Scientist: The target is arsenate reductase from Bowdeniella: MSETTIYHNAACSKSRAAMAELAGREVRVINYLATPPSRDELLELLSMLVDEPSALVRRGDSFIAAGLTRADVESAEQVATVLAEHPELMERPVIVARGRAIIGRPTSRVREFLTEG

The starting design is an 89-residue minibinder: SRLARYLRALILVMEEMYERVPDKESPAAEDRVEHIEEAIISLSFYAKKLEADPDNAKLRANARRLIEMIRRVFGEEFAELARRRGALQ

In silico complex, binder last:
Amino acid sequence: MSETTIYHNAACSKSRAAMAELAGREVRVINYLATPPSRDELLELLSMLVDEPSALVRRGDSFIAAGLTRADVESAEQVATVLAEHPELMERPVIVARGRAIIGRPTSRVREFLTEG
Amino acid sequence: SRLARYLRALILVMEEMYERVPDKESPAAEDRVEHIEEAIISLSFYAKKLEADPDNAKLRANARRLIEMIRRVFGEEFAELARRRGALQ
């Protein structure tokens, strides 16, 4: 079965916009804060990610509140470690299809990704 | 825990601030919307973690830092709405 996966949070407008782009498709929805991905799952996601590993970590006020610095999130291994403990810092949405993963920002990127197939 | 309940009260404040943002889809609103959404998501995360593990010192310290940063970033609008809800009295 060919399946598209989205790492989703309903409080995020970009994540909701990506869900709208996926309407009518068979989609596995992962609420990554309710069911946080393990470190191994994050490493697999990062292996498929088109973007640099560091792009998967949001580095705003919550990142600083967690006591982290840019040096903590340079490699895929570091990012997986940080996000396993701090899933609230995970960039969203993330869309996975056909062995590739993208960060759905801007939302037009999601549309382009879905039509590549 | 008392801190977890406080965090949930702050989520309600942030949700009200979100509703007040004019033209949320405009480029001019983008940074504000992103900041509010991040605050809601992070407050929710800490509230949930502290409900499960209320005496975790690292979680409590990080949550308090987050609260202070939200207070500084959102300023008087946050403070006013929090007062109305009895969250910062």

Where do they meet?

Colleague: On binder helix 2, E30, E34 and E38 form salt bridges with a basic patch made of target K14, R58 and R105. Binder E37 and S42 hydrogen bond to target S13 and S62 respectively, I41 lies against target N9 and A11, and F45 against target P87 and E88. On helix 3, K58 pairs with target E85, while R65 and M69 meet the surface around target A65. These structures, like every verdict on binding, are computed rather than measured.

Scientist: What happens with E34L and F45A in the binder?

Colleague: Computed binding goes down sharply, and no reliable complex emerges. Leucine cannot keep the glutamate's salt bridges, and alanine lacks the ring that covers target P87 and E88. Either loss could be responsible.

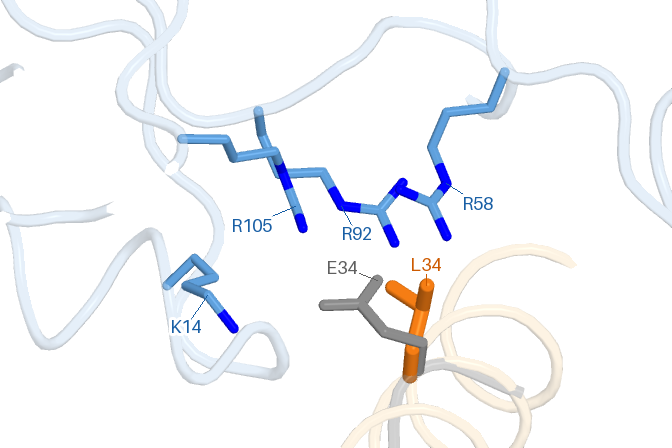
E34L overlaid on the earlier pose near target K14, R58 and R105, with the old side chain gray, the new one orange and target residues blue. These views use one predicted model apiece and draw its polar contacts as dashes; the text follows the consensus of the predictions, so the two can differ.

Scientist: And I41V alone, on helix 2?

Colleague: It ranks far lower. Valine, just one carbon smaller, contacts target L33 and E88 instead of N9 and A11, and binder E37 loses a hydrogen bond to target S13. Isoleucine's shape may help seat the helix.

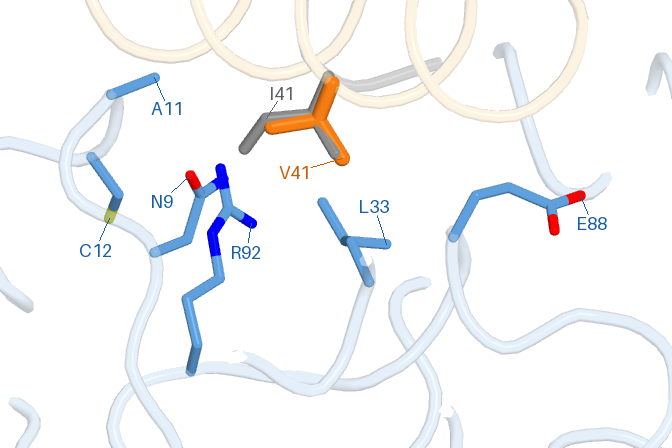
I41V with target N9, A11, L33 and E88.

Scientist: What about E38K with N62P?

Colleague: Predicted affinity falls steeply, and the binder's placement becomes uncertain. Lysine puts a positive charge where glutamate pairs with target R58. Binder N62 only grazes the target, but proline could disrupt helix 3.

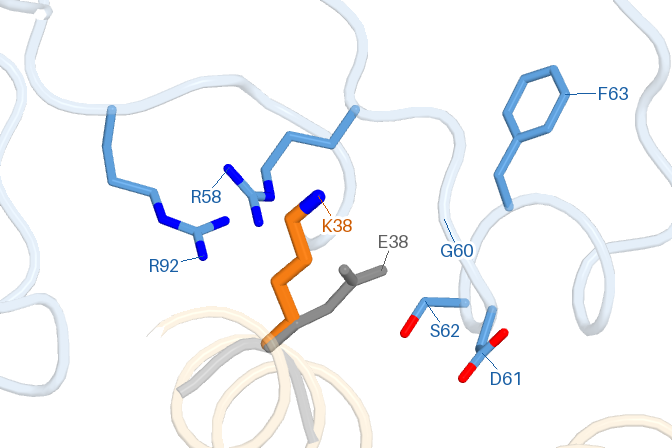
E38K overlaid on the earlier pose near target R58, D61 and S62.

Scientist: How do E34W and F45Y fare?

Colleague: They outperform the start in silico. Tryptophan gives up the salt bridges, lies against target R58 and G60, and makes a backbone hydrogen bond to R58. Tyrosine keeps the old ring's contacts and adds target L33. Binder Y46 gains a hydrogen bond to target E88, while binder E30 loses target K14. Added packing may outweigh the lost charge pairs, though neither substitution is tested alone. This becomes the template, the best design so far, on which trials build.

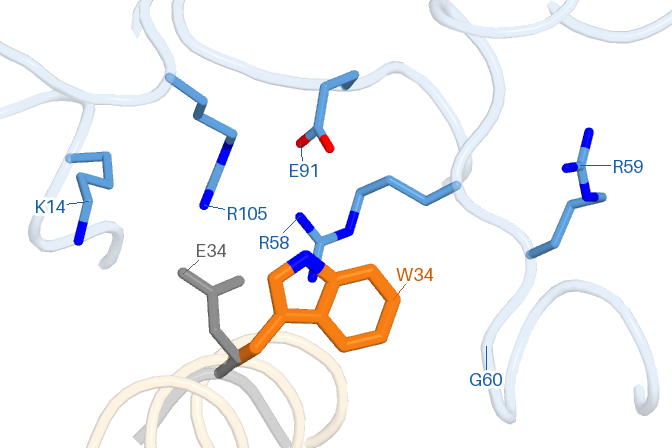
E34W with target K14, R58, G60 and R105.

Scientist: What do E38I and R65P do?

Colleague: They score far below the template, with no dependable pose. Isoleucine cannot reproduce the glutamate's bonds to target R58 and S62. Proline removes the arginine's hydrogen bonds to the backbone of target I64 and A65, and may bend helix 3.

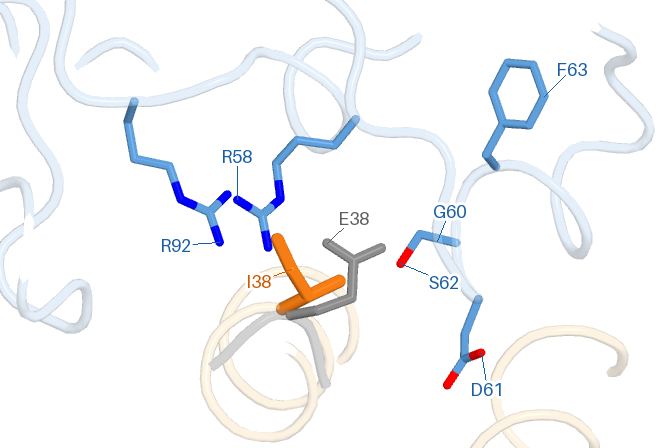
E38I overlaid on the earlier pose near target R58 and S62.

Scientist: And E37Q with E38R?

Colleague: The pair ranks much lower and cannot be placed with confidence. Glutamine removes the charge beside target S13, perhaps weakening the hydrogen bonds there, and arginine may repel target R58.

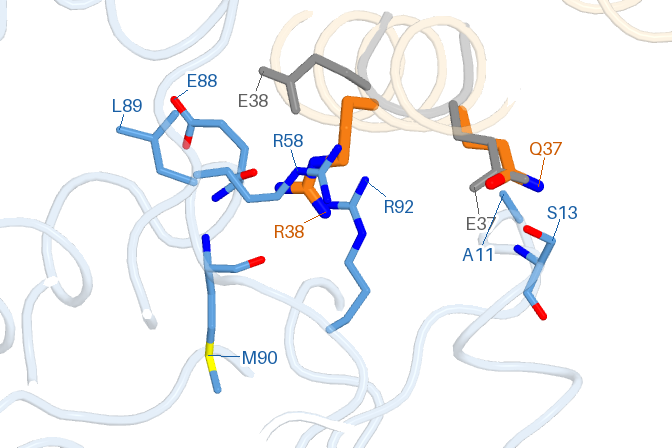
E37Q and E38R overlaid on the earlier pose near target S13, R58 and R92.

Scientist: What comes of I41Y and R65K?

Colleague: Computed binding goes far down, leaving the pose unresolved. In the template, I41 nestles among target N9, A11, C12 and R92, where tyrosine may be too bulky. Lysine may also miss the arginine's hydrogen bonds to the target backbone.

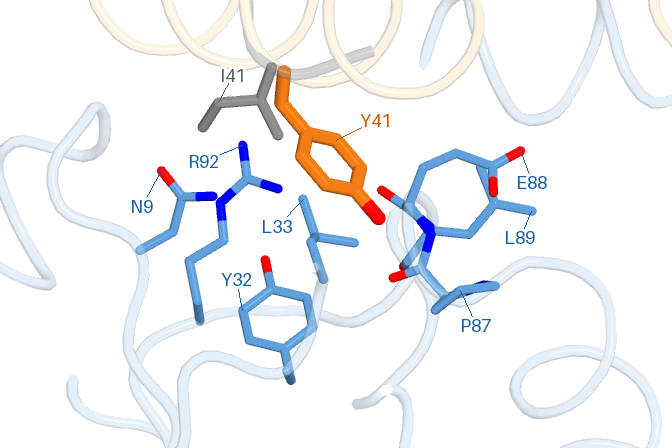
I41Y overlaid on the earlier pose near target N9, L33 and R92.

Scientist: Suppose R65K comes with W34R instead?

Colleague: That underperforms badly in silico. Binder R34 finds a salt bridge with target E91, but sits close to target R58 and R105, which probably repel it. Binder K65 still touches target A65 but loses the hydrogen bonds, and binder E38, I41 and Y46 also shed contacts.

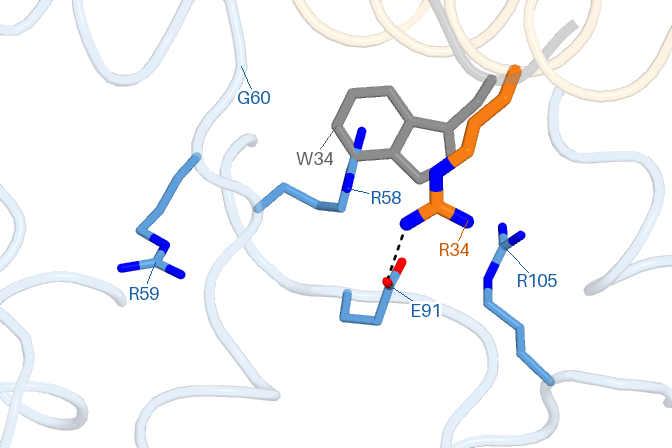
W34R with target R58, E91 and R105.

Scientist: What about L59K, on helix 3?

Colleague: Predicted affinity rises. Leucine has no lasting target contact, whereas lysine forms a salt bridge with target E85 and a hydrogen bond to its backbone. Binder N62 also settles against target A65, although W34 loses its backbone hydrogen bond and Y45 leaves target L33. The new charge pair plausibly explains the gain, and K59 joins the template.

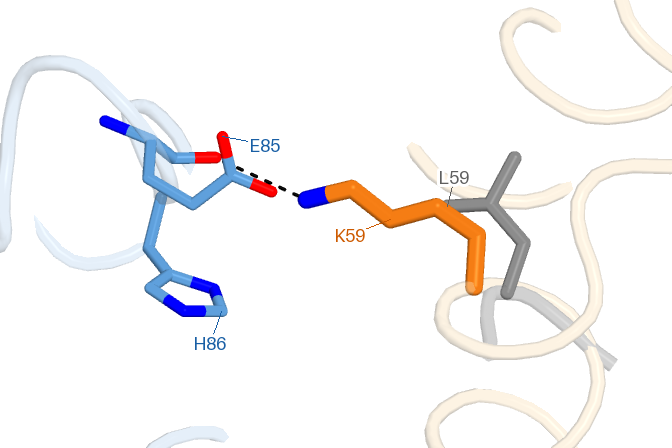
L59K with target E85 and H86.

Scientist: And Y46H with K48F, both on helix 2?

Colleague: They rank about level with the template. Histidine only brushes target E88, losing the tyrosine's hydrogen bond, and neither residue at binder position 48 steadily engages the target. Binder K59 also loses its bonds to target E85, while Y45 regains target L33. The contacts do not readily explain the tie, and the template stays.

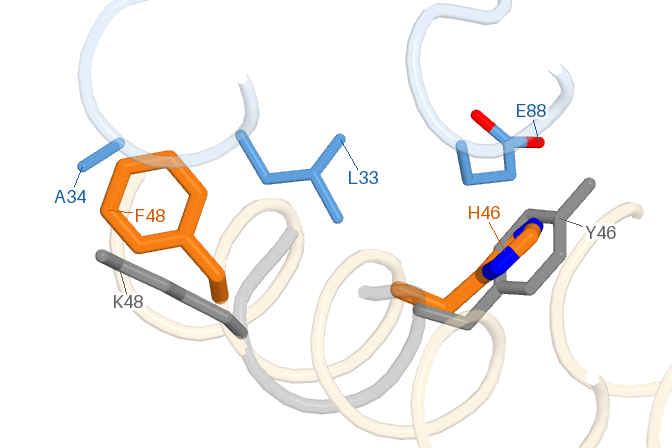
Y46H and K48F with target L33, A34 and E88.

Scientist: How does the trial of E38W and N62Q go?

Colleague: It scores far below the template, without a convincing complex. Glutamine might disturb the asparagine's contact with target A65, but the likelier problem is a bulky ring replacing the carboxylate that links target R58 and S62.

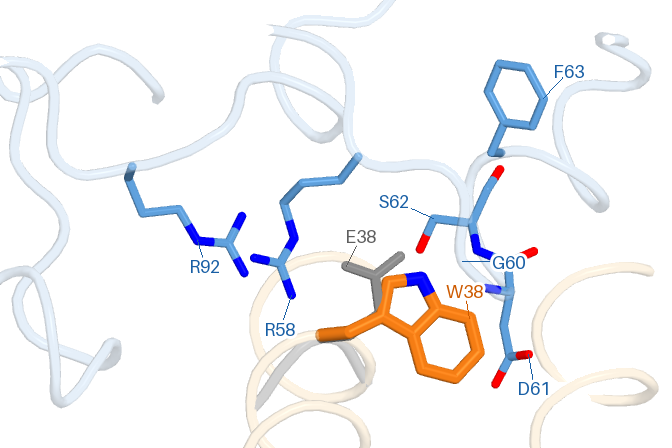
E38W overlaid on the earlier pose near target R58 and S62.

Scientist: What about I41A and S42R?

Colleague: Predicted affinity falls a long way, and no trustworthy pose results. Alanine probably leaves a gap beside target N9, A11 and C12, while arginine may crowd the spot where serine hydrogen bonds to target S62.

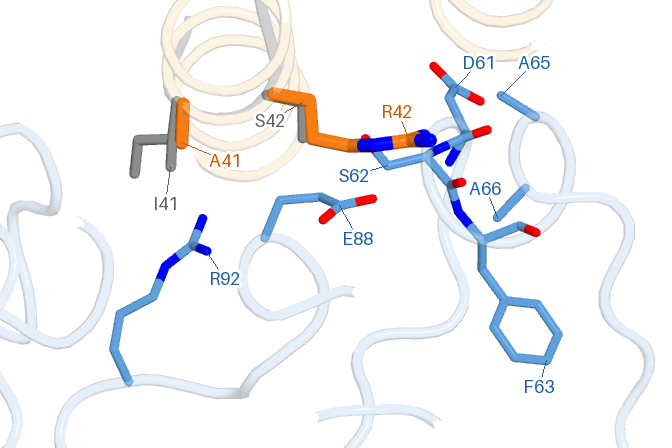
I41A and S42R overlaid on the earlier pose near target S62, E88 and R92.

Scientist: And N62Y alone?

Colleague: Computed binding is essentially unchanged. The side chain trades target A65 for A66 and H86. Binder H35 gains a hydrogen bond to target D61, but binder E38 loses one to target S62 and approaches the like-charged D61. These shifts seem to cancel, so the template keeps N62.

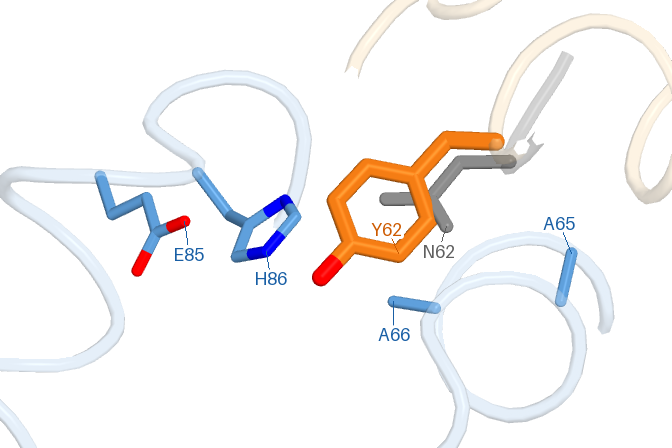
N62Y with target A65, A66 and H86.

Scientist: What do Y45H and V73I give?

Colleague: A much lower ranking. Histidine keeps target P87 and E88 and adds a hydrogen bond to E88, while isoleucine on helix 3 makes fuller contact with target D61. Binder Y18 also gains a bond to target R16. However, binder I41 loses target C12, and Y46 its bond to target E88. Those losses may matter, but the size of the drop is unexplained.

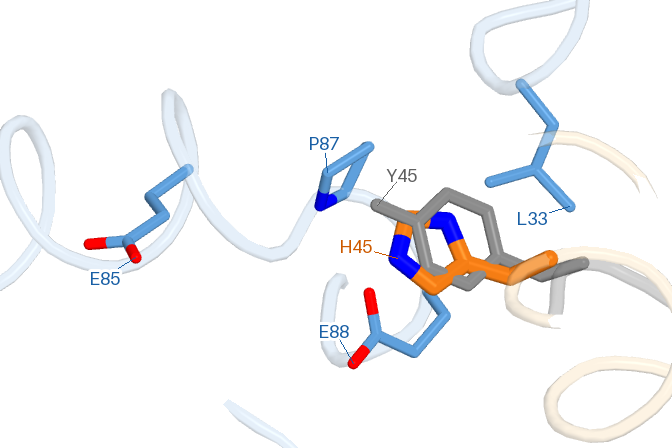
Y45H with target P87 and E88.

Scientist: And W34D with M69I?

Colleague: This scores above the template, and both substitutions are kept. Aspartate exchanges the tryptophan's packing for salt bridges with target R58 and R105. On helix 3, isoleucine holds target D61 and I64 and adds A65. Binder E30 regains target K14, H35 bonds to target D61, and L66 reaches target A65, though I41 loses target R92. Better charge matching, snugger packing or both could account for it.

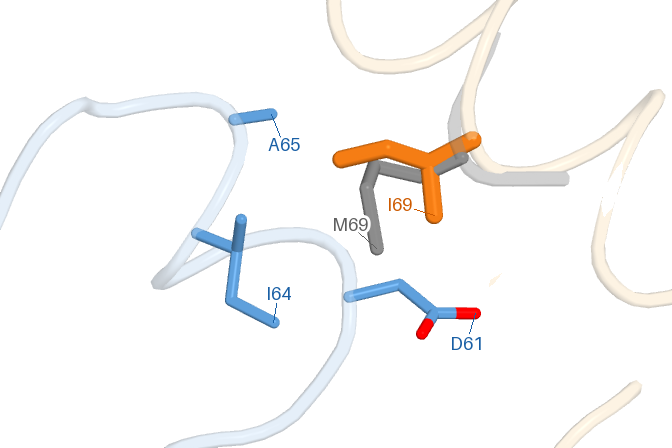
M69I with target D61, I64 and A65.

Scientist: How about S42Q with Y45H?

Colleague: Computed binding goes down heavily, with no clear docking arrangement. Glutamine may be too long for the serine's bond to target S62, and histidine offers target P87 a smaller, more polar ring. Both trials containing Y45H fare poorly, but neither isolates it.

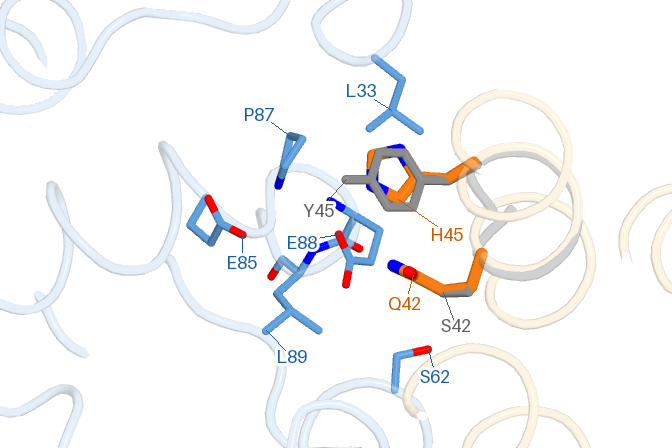
S42Q and Y45H overlaid on the earlier pose near target S62, P87 and E88.

Scientist: What happens with Y18H and R65L?

Colleague: Predicted affinity holds about steady. On helix 1, histidine loses only glancing contacts with target S13 and R16. Leucine stays against target A65 without the arginine's hydrogen bond, suggesting that bond is dispensable. Neither is carried forward.

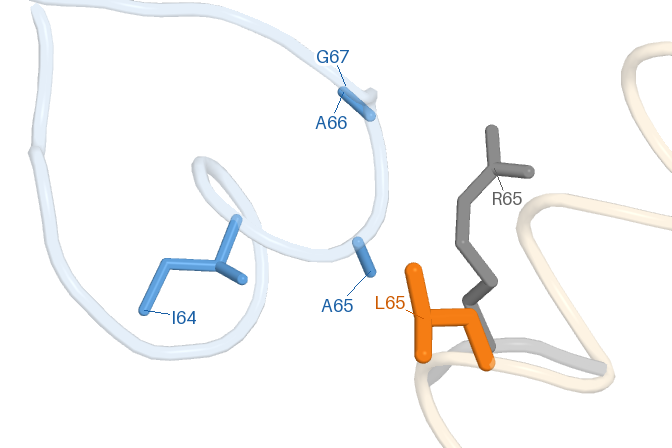
R65L with target I64, A65 and A66.

Scientist: And E38V with V73Y?

Colleague: They underperform by a wide margin in silico, and the pose is in doubt. Valine cannot make the glutamate's salt bridge to target R58 or its hydrogen bonds to target D61 and S62. Tyrosine may also crowd target D61, which binder V73 only skims.

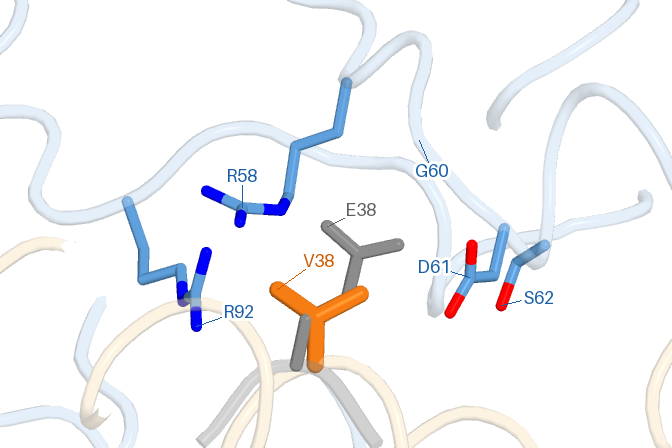
E38V overlaid on the earlier pose near target R58, D61 and S62.

Scientist: Which design is best overall?

Colleague: The one carrying E34D, F45Y, L59K and M69I: SRLARYLRALILVMEEMYERVPDKESPAAEDRVDHIEEAIISLSYYAKKLEADPDNAKKRANARRLIEIIRRVFGEEFAELARRRGALQ

It ranks far higher than the start, and its interface is confidently predicted.

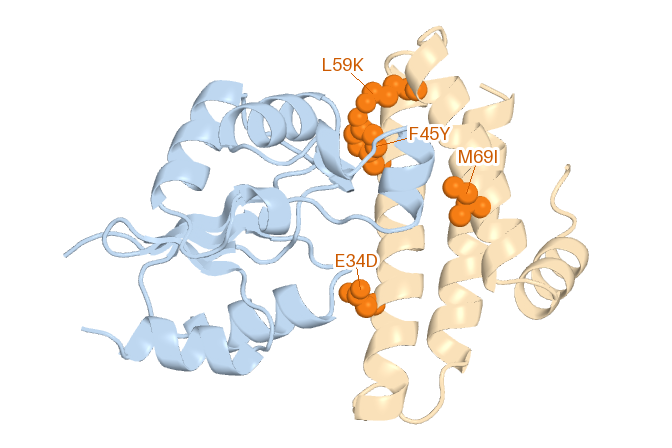
The whole final complex, target pale blue and binder pale orange, with side chains that differ from the start as orange spheres.

Scientist: So what does this target want from a binder?

Colleague: The predictions favor an acidic helix 2, with E30, D34 and E38 facing target K14, R58 and R105, and E37 bonding to target S13. Binder position 34 also accommodates tryptophan, whereas every trial replacing E38 fares badly, though always with a second substitution. They favor isoleucine at 41, where even valine is costly, a small hydrogen-bonding serine at 42, and tyrosine or phenylalanine at 45 over target P87 and E88. On helix 3, they favor lysine at 59 for target E85 and a hydrophobic residue at 69 beside target I64, while binder positions 62 and 65 allow some variety. They argue against positive charges facing the basic patch, resizing residue 41 and, more tentatively, histidine at 45 or proline within helix 3.